Designing a minibinder against the ribosomal silencing factor RsfS

The target was the ribosomal silencing factor RsfS from the FCB group of bacteria.

Target sequence: MESLQFAKLISELTKIKKAYNIKIIDLKNVSNIADYFVICSADSDRQVKAIADEVDKNLIERGIKCFHREGYETLNWIIMDYFDVVLHIFRAESRNYYNLEKLWGDAPTINIPDN

Starting minibinder sequence: SEEEREELRSALYPQIPFLFFILAGLVDALEEVDEDDEELIEFLREAIRETKEEIEETFKEARELQ

The two are predicted to dock like this:
Amino acid sequence: MESLQFAKLISELTKIKKAYNIKIIDLKNVSNIADYFVICSADSDRQVKAIADEVDKNLIERGIKCFHREGYETLNWIIMDYFDVVLHIFRAESRNYYNLEKLWGDAPTINIPDN
Amino acid sequence: SEEEREELRSALYPQIPFLFFILAGLVDALEEVDEDDEELIEFLREAIRETKEEIEETFKEARELQ
Repeated sequence: MESLQFAKLISELTKIKKAYNIKIIDLKNVSNIADYFVICSADSDRQVKAIADEVDKNLIERGIKCFHREGYETLNWIIMDYFDVVLHIFRAESRNYYNLEKLWGDAPTINIPDN
Repeated sequence: SEEEREELRSALYPQIPFLFFILAGLVDALEEVDEDDEELIEFLREAIRETKEEIEETFKEARELQ
């Protein structure tokens, strides 16, 4: 699967548990961390966990395993590393503080409609 | 073993949120600095670059342990 298609799949999977403000940051020409970050927001710890669990479950069913998951114990910000794509699931307050879009402000972004 | 590799990755991955915290602070400082303070601007830009490189190296190191 091409990495942009994978980022878009992850973006759509986050919507199952009503993630919002979903953005893809294209890092291919600005960093070697990954090809893309997928960034989304949630309004509660339970929603953050639900989004992470749903994405993990769906990708496992497709034979895709998360390499590492960070932040699952605190639920303010979960990082799910899929190599070419890194998923960031934020509580809204934490998202505003870290403002990942600004940190790589020279990277192109794609806004994913909520539906 | 896979258990040993997982332990090393689990030691490295918590550094990533910390490095992002540092990076966010540096970017905020750069936005607030006096535009005439060329030396501080250059220092902050270099620190930002170095912090981004450290994030990149941390991801790379953790992933190479698989």

All structures and binding outcomes described here are computational predictions, and none has been measured.

The first trial, Pro14Asn, was predicted to bind better than the starting design. In the binder's first helix, Pro14 had rested against the target's Glu70, and asparagine turned that contact into a hydrogen bond. An amide is a natural partner for a carboxylate, and removing a proline can also ease strain in a helix, so either effect may have helped. This design became the running best.

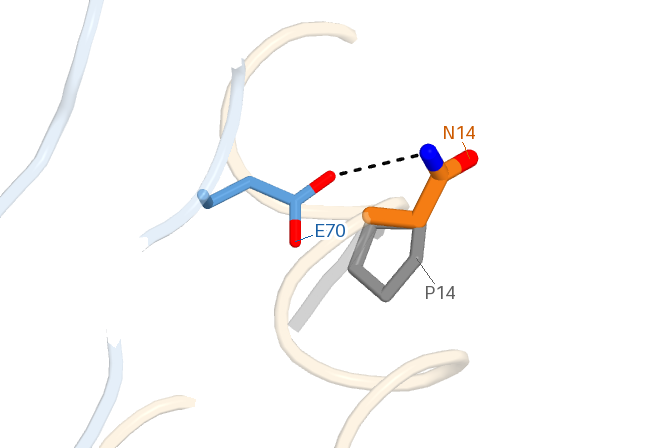
Pro14Asn beside the target's Glu70, with the old side chain in gray, the new one in orange and the target in blue. Here and below, any dashes link polar atoms that lie close in one sampled model; the text follows the consensus of the predictions, so the two can differ.

Next came Arg63Gln, which was predicted to bind far worse than the running best. From the binder's second helix, Arg63 had formed a salt bridge with the target's Asp81, hydrogen bonded to the backbone of Ile33 and Phe83, and lain against Phe67 and Phe83. Glutamine stayed against both rings and managed a hydrogen bond to Asp81, but the salt bridge and backbone bonds disappeared. A shorter, neutral side chain apparently could not do all of arginine's work, and Arg63 stayed.

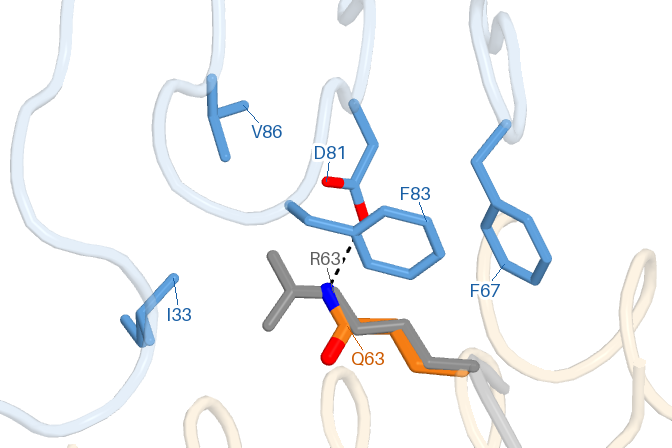
Arg63Gln with the target's Ile33, Phe67, Asp81, Phe83 and Val86.

With Ala24Leu, predicted binding was worse. The small alanine on the first helix had only grazed the target's Tyr97, Tyr98 and Leu103, whereas leucine pressed against Tyr98, Asn99 and Leu103. Its neighbours paid for this: the binder's Phe20 lost touch with the target's Tyr98, Leu23 with Trp104, and Val27 with Leu103. The extra bulk probably propped this stretch of helix away from the surface, and the replacement was dropped.

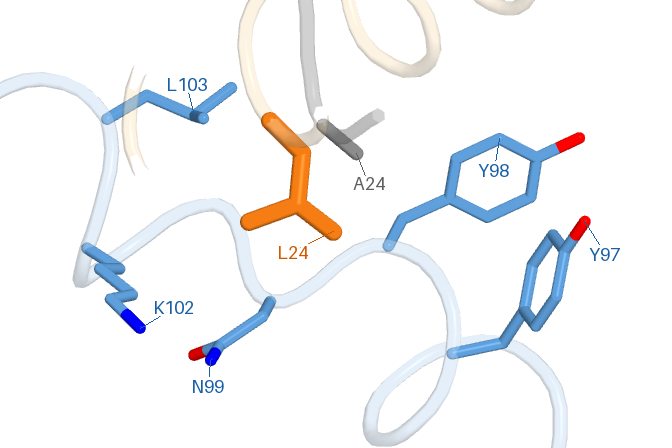
Ala24Leu near the target's Tyr97, Tyr98, Asn99, Lys102 and Leu103.

Leu23Lys, one position earlier, was also predicted to bind worse. The binder's leucine had nestled against the target's Leu103 and Trp104, and lysine held on to Leu103 alone. Nearby, the binder's Phe20 and Val27 parted from the target's Tyr98 and Leu103, respectively. A flexible, charged side chain seemed a poor substitute for a branched hydrocarbon on this greasy patch, so leucine remained.

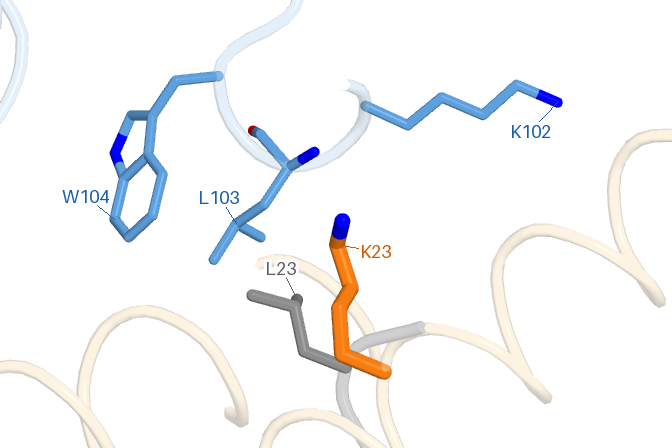
Leu23Lys alongside the target's Lys102, Leu103 and Trp104.

The Arg63Met design was predicted to bind far worse than the running best. Methionine is long and flexible, but it carries no charge and its side chain cannot donate hydrogen bonds. Of the arginine's partners on the target, it retained only Phe83. Since both a polar and a hydrophobic substitute had fared badly, the site most likely depended on arginine's charged tip reaching Asp81 and the nearby backbone.

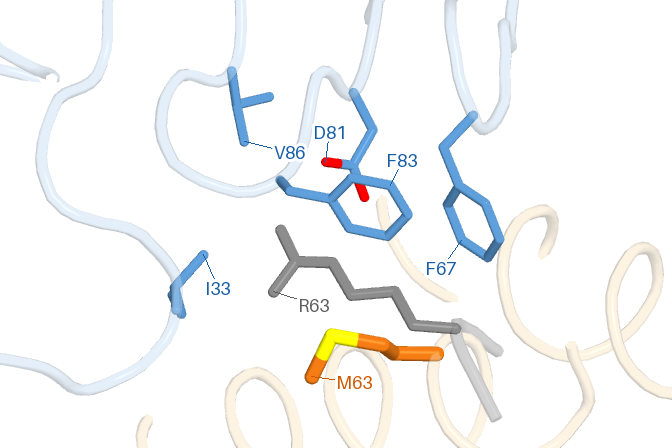
Arg63Met among the target's Ile33, Phe67, Asp81, Phe83 and Val86.

Leu23Gln gave a design predicted to bind worse. Like lysine, glutamine touched the target's Leu103 but not Trp104. The binder's Val27 again slipped off Leu103, and its Lys52 lost a hydrogen bond to that residue's backbone. Glutamine is neutral, so charge alone could not account for the trouble at this position, and the loss of leucine's hydrophobic fit was the likelier cause.

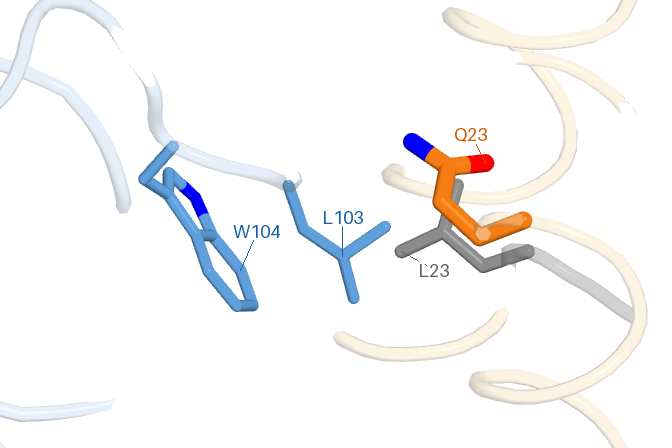
Leu23Gln next to the target's Leu103 and Trp104.

Pro17Met was predicted to bind better. In the running best, this proline on the first helix touched only the target's Trp77, while methionine stretched across Glu70, Trp77 and Ile79. Its pliable, nonpolar chain plausibly suited that surface, and the helix shed another proline. The binder's Arg9 also gained contact with the target's His68, and Ser10 and Asn14 with Glu70, although the same gains had appeared in designs that fared worse. The new running best carried Pro14Asn/Pro17Met.

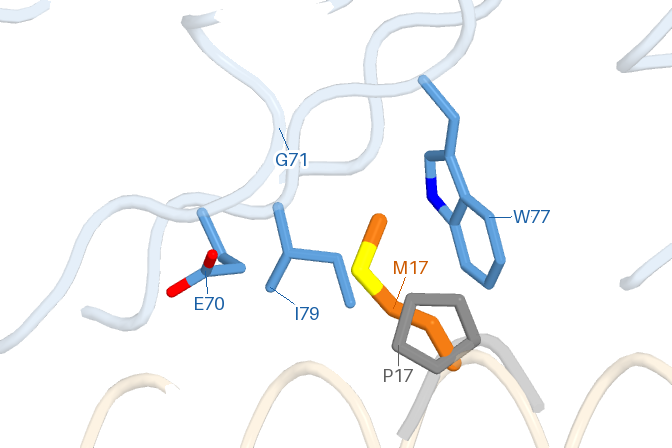
Pro17Met with the target's Glu70, Gly71, Trp77 and Ile79.

Reversing a charge with Glu31Lys left predicted binding about the same as that of the new running best. Glu31, toward the end of the binder's first helix, had formed a salt bridge with the target's Lys102. The replacement put like charges close together, and the binder's Val27 lost contact with Lys102 as well. Flexible lysines may have been able to soften the repulsion in surrounding water. With nothing gained, Glu31 was kept.

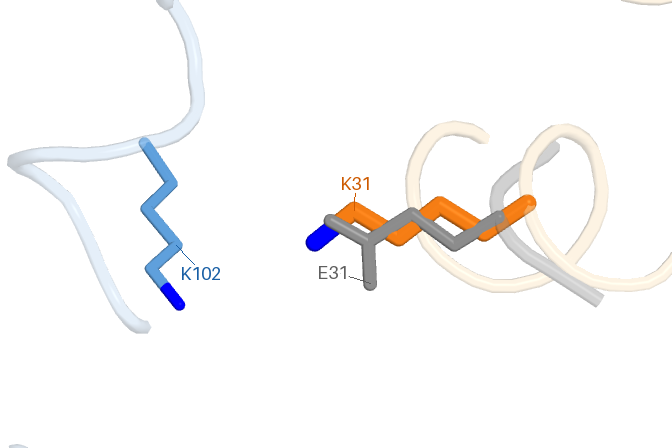
Glu31Lys near the target's Lys102.

Tyr13Phe made no real difference to predicted binding. The tyrosine, on the binder's first helix, had lain against the target's His68, Glu70 and Asp81 and hydrogen bonded to Asp81. Phenylalanine lacks the hydroxyl and gave up that bond, but it preserved the packing and added Ile79. The ring therefore seemed to matter more than the hydroxyl, unless the new contact offset the loss. The running best retained tyrosine.

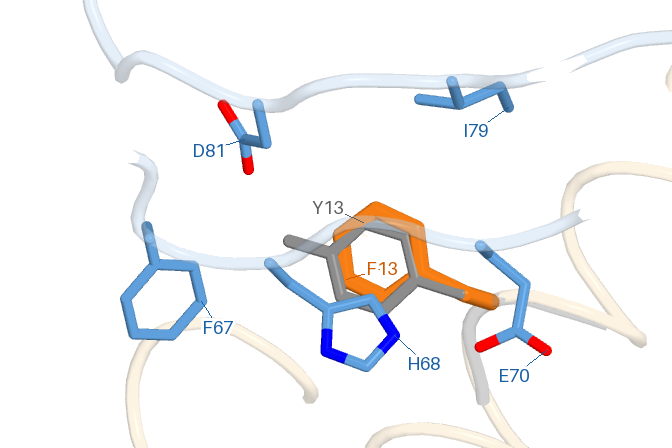
Tyr13Phe with the target's Phe67, His68, Glu70, Ile79 and Asp81.

Predicted binding held steady with Glu31Val, which was not adopted. The short, uncharged valine could form no salt bridge and scarcely reached the target's Lys102. Neither removing the binder's charge nor reversing it had mattered much, which suggested that this ion pair contributed little, as is common for salt bridges exposed to water.

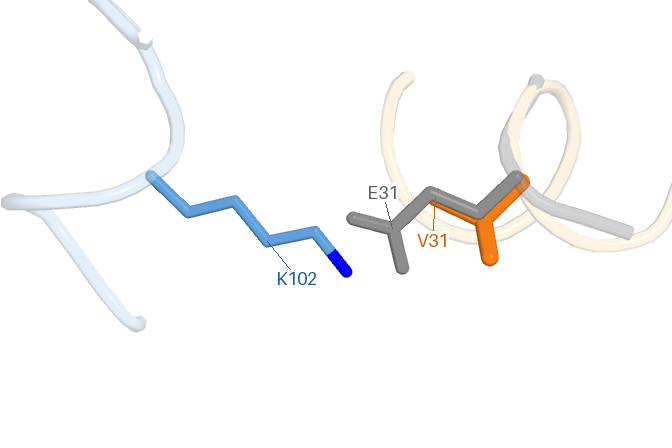
Glu31Val beside the target's Lys102.

Ser10Gly was predicted to bind about as well as the running best. Serine, early in the binder's first helix, had hydrogen bonded to the target's Glu70, while glycine only brushed His68 and Glu70. Elsewhere, the binder's Arg9 gained a hydrogen bond to the target's His68, and Tyr13 picked up Phe67. The serine's bond was either minor or made up for by these shifts, and Ser10 stayed.

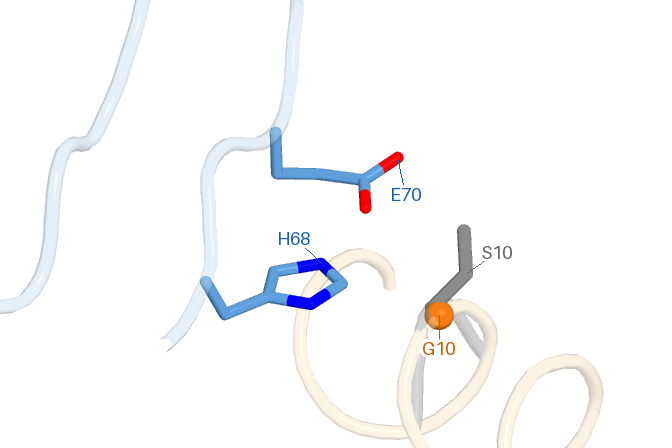
Ser10Gly near the target's His68 and Glu70.

For Ser10Lys, the binding prediction was essentially unchanged. Lysine exchanged the serine's hydrogen bond for salt bridges with the target's Glu70 and Glu73, and the binder's Arg9 and Tyr13 shifted as they had with glycine. The charges were well matched, but the cost of pulling them from water and pinning down a long side chain may have cancelled the benefit. The replacement was set aside.

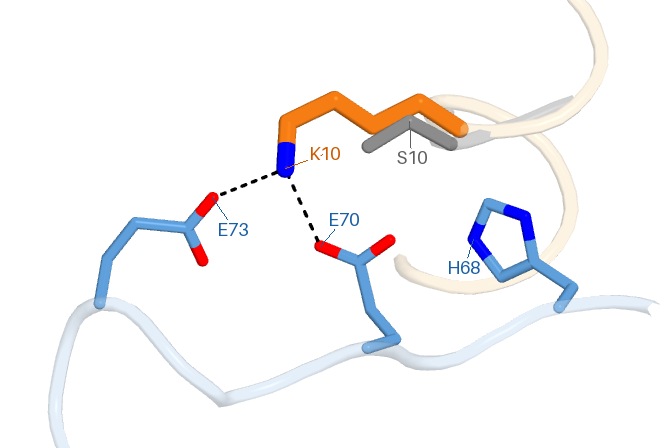
Ser10Lys with the target's His68, Glu70 and Glu73.

On the second helix, Glu56Gln had little effect on predicted binding and was not carried forward. The binder's glutamate had hydrogen bonded to the target's Ser31 and rested on Asn32 and Ile33 in the same loop. Glutamine, nearly identical in shape, kept the packing and bonded to the backbone of Asn32 instead. This uncharged stretch of loop apparently had no need for a negative partner.

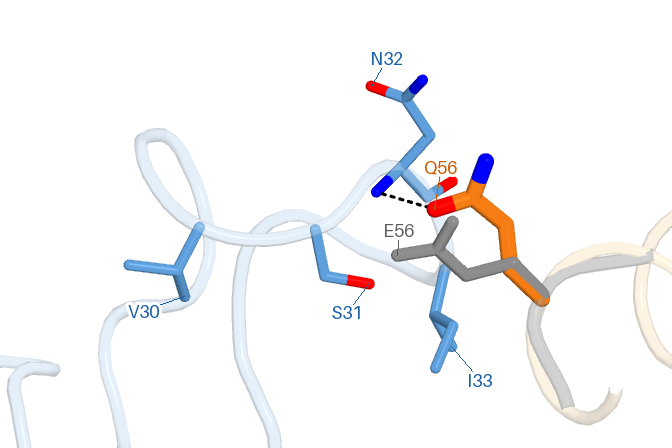
Glu56Gln along the target's Val30, Ser31, Asn32 and Ile33.

Leu23Arg was predicted to bind worse than the running best. Arginine touched the target's Leu103 and added a hydrogen bond to its backbone, but abandoned Trp104. The binder's Phe20 also lost the target's Tyr98, and Phe21 lost a backbone hydrogen bond to Tyr97. Lysine, glutamine and arginine had now all given up Trp104 and all fared worse, pointing to a need for hydrophobic packing that a new hydrogen bond did not meet.

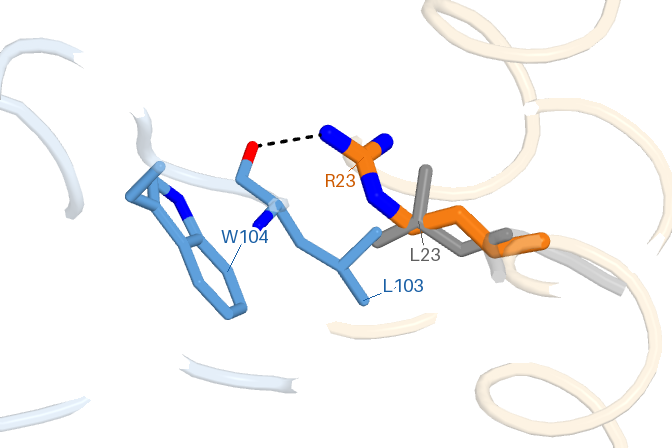
Leu23Arg against the target's Leu103 and Trp104.

Met17Lys came out roughly level with the running best in predicted binding. Lysine lost methionine's contact with the target's Glu70, but still lay across Trp77 and Ile79, and it hydrogen bonded to the backbone of Trp77. Its hydrocarbon stem could evidently stand in for methionine. The earlier gain here thus probably came from a longer reach, the removal of proline, or both. Met17 was retained.

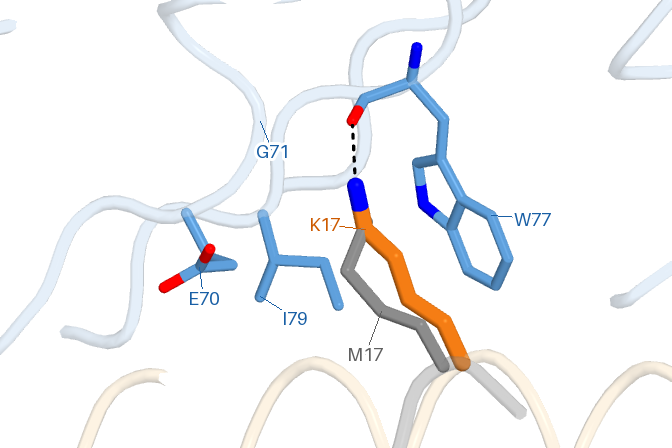
Met17Lys with the target's Glu70, Gly71, Trp77 and Ile79.

The Phe20Arg trial produced a design predicted to bind far worse. From the middle of the first helix, Phe20 had filled a hydrophobic pocket lined by the target's Phe37, Trp77, Tyr98, Leu100, Leu103 and Trp104. Arginine lost Phe37, Tyr98 and Trp104, and the binder's Phe21 and Ala24 came away from the target's Tyr97. Trading a well-fitted ring for a charge with no acidic partner probably undermined the core of the interface, and phenylalanine stayed.

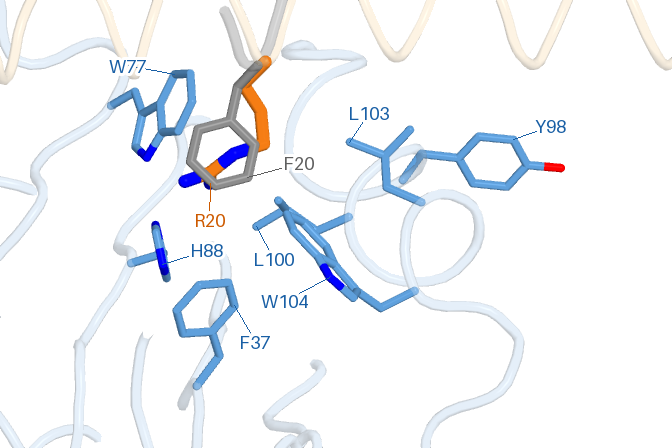
Phe20Arg among the target's Phe37, Trp77, His88, Tyr98, Leu100, Leu103 and Trp104.

Glu56Tyr was predicted to bind much as the running best did, and it was not kept. Tyrosine lost the glutamate's hydrogen bond to the target's Ser31 but continued to rest on Asn32 and Ile33. An acid, an amide and an aromatic ring had all served about equally, suggesting that this binder position had room to spare and no particular need for the bond.

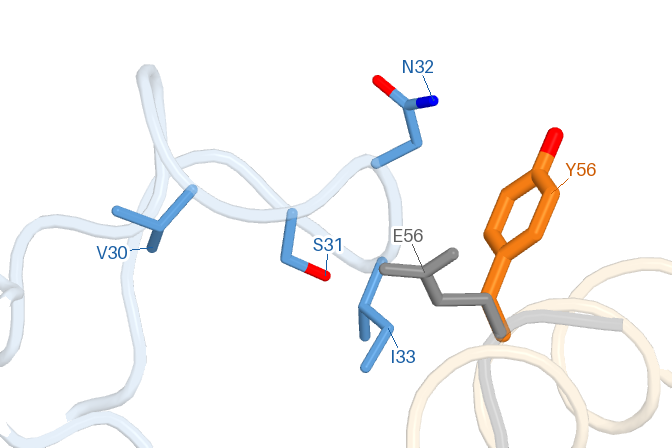
Glu56Tyr beside the target's Val30, Ser31, Asn32 and Ile33.

Ser10Arg left the binding prediction about where it was, so the running best stood. Unlike lysine, arginine formed no salt bridge, and it merely skimmed the target's His68 and Glu70 while giving up the serine's hydrogen bond. With glycine, lysine and arginine all comparable to serine, position 10 of the binder appeared to have little influence.

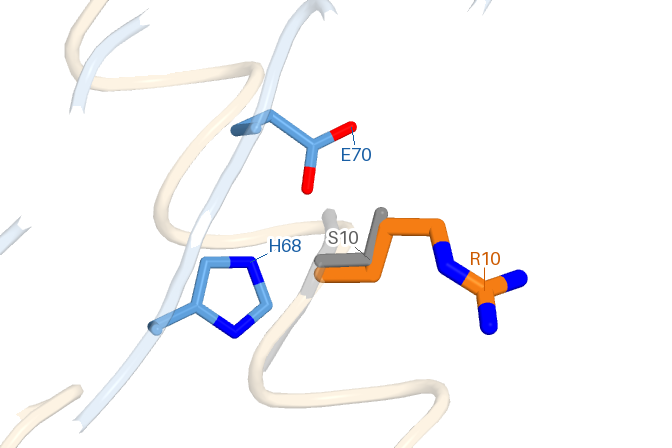
Ser10Arg near the target's His68 and Glu70.

The best design overall was Pro14Asn/Pro17Met. It was predicted to bind far better than the starting minibinder, and its interface was modelled with confidence.

Final sequence: SEEEREELRSALYNQIMFLFFILAGLVDALEEVDEDDEELIEFLREAIRETKEEIEETFKEARELQ

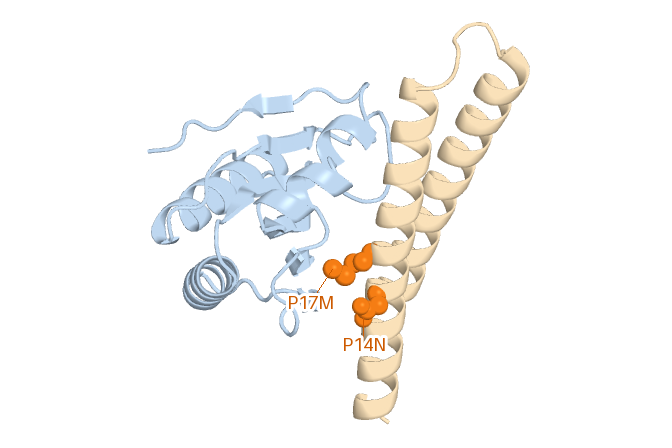
The whole final complex, with the target in pale blue, the binder in pale orange and the side chains that differ from the start as orange spheres.

Against RsfS, the predictions favored a binder anchored at Phe20 and Arg63. Position 20 called for a hydrophobic ring in the pocket around the target's Phe37, Trp77, Tyr98 and Trp104, while position 63 called for arginine to pair with the target's Asp81 and the backbone of Ile33 and Phe83. Beside the pocket, the binder did best with a hydrophobic leucine at 23, against the target's Leu103 and Trp104, and a small alanine at 24. Earlier in that helix, the predictions preferred asparagine at 14, bonded to the target's Glu70, and a long side chain at 17, over the target's Trp77 and Ile79.

Either tyrosine or phenylalanine served at binder position 13, and positions 10, 31 and 56 accepted varied side chains with little change in predicted binding. The features the predictions argued against were proline at 14 or 17, a charge at 20, polar or charged side chains at 23, extra bulk at 24, and the loss of arginine at 63.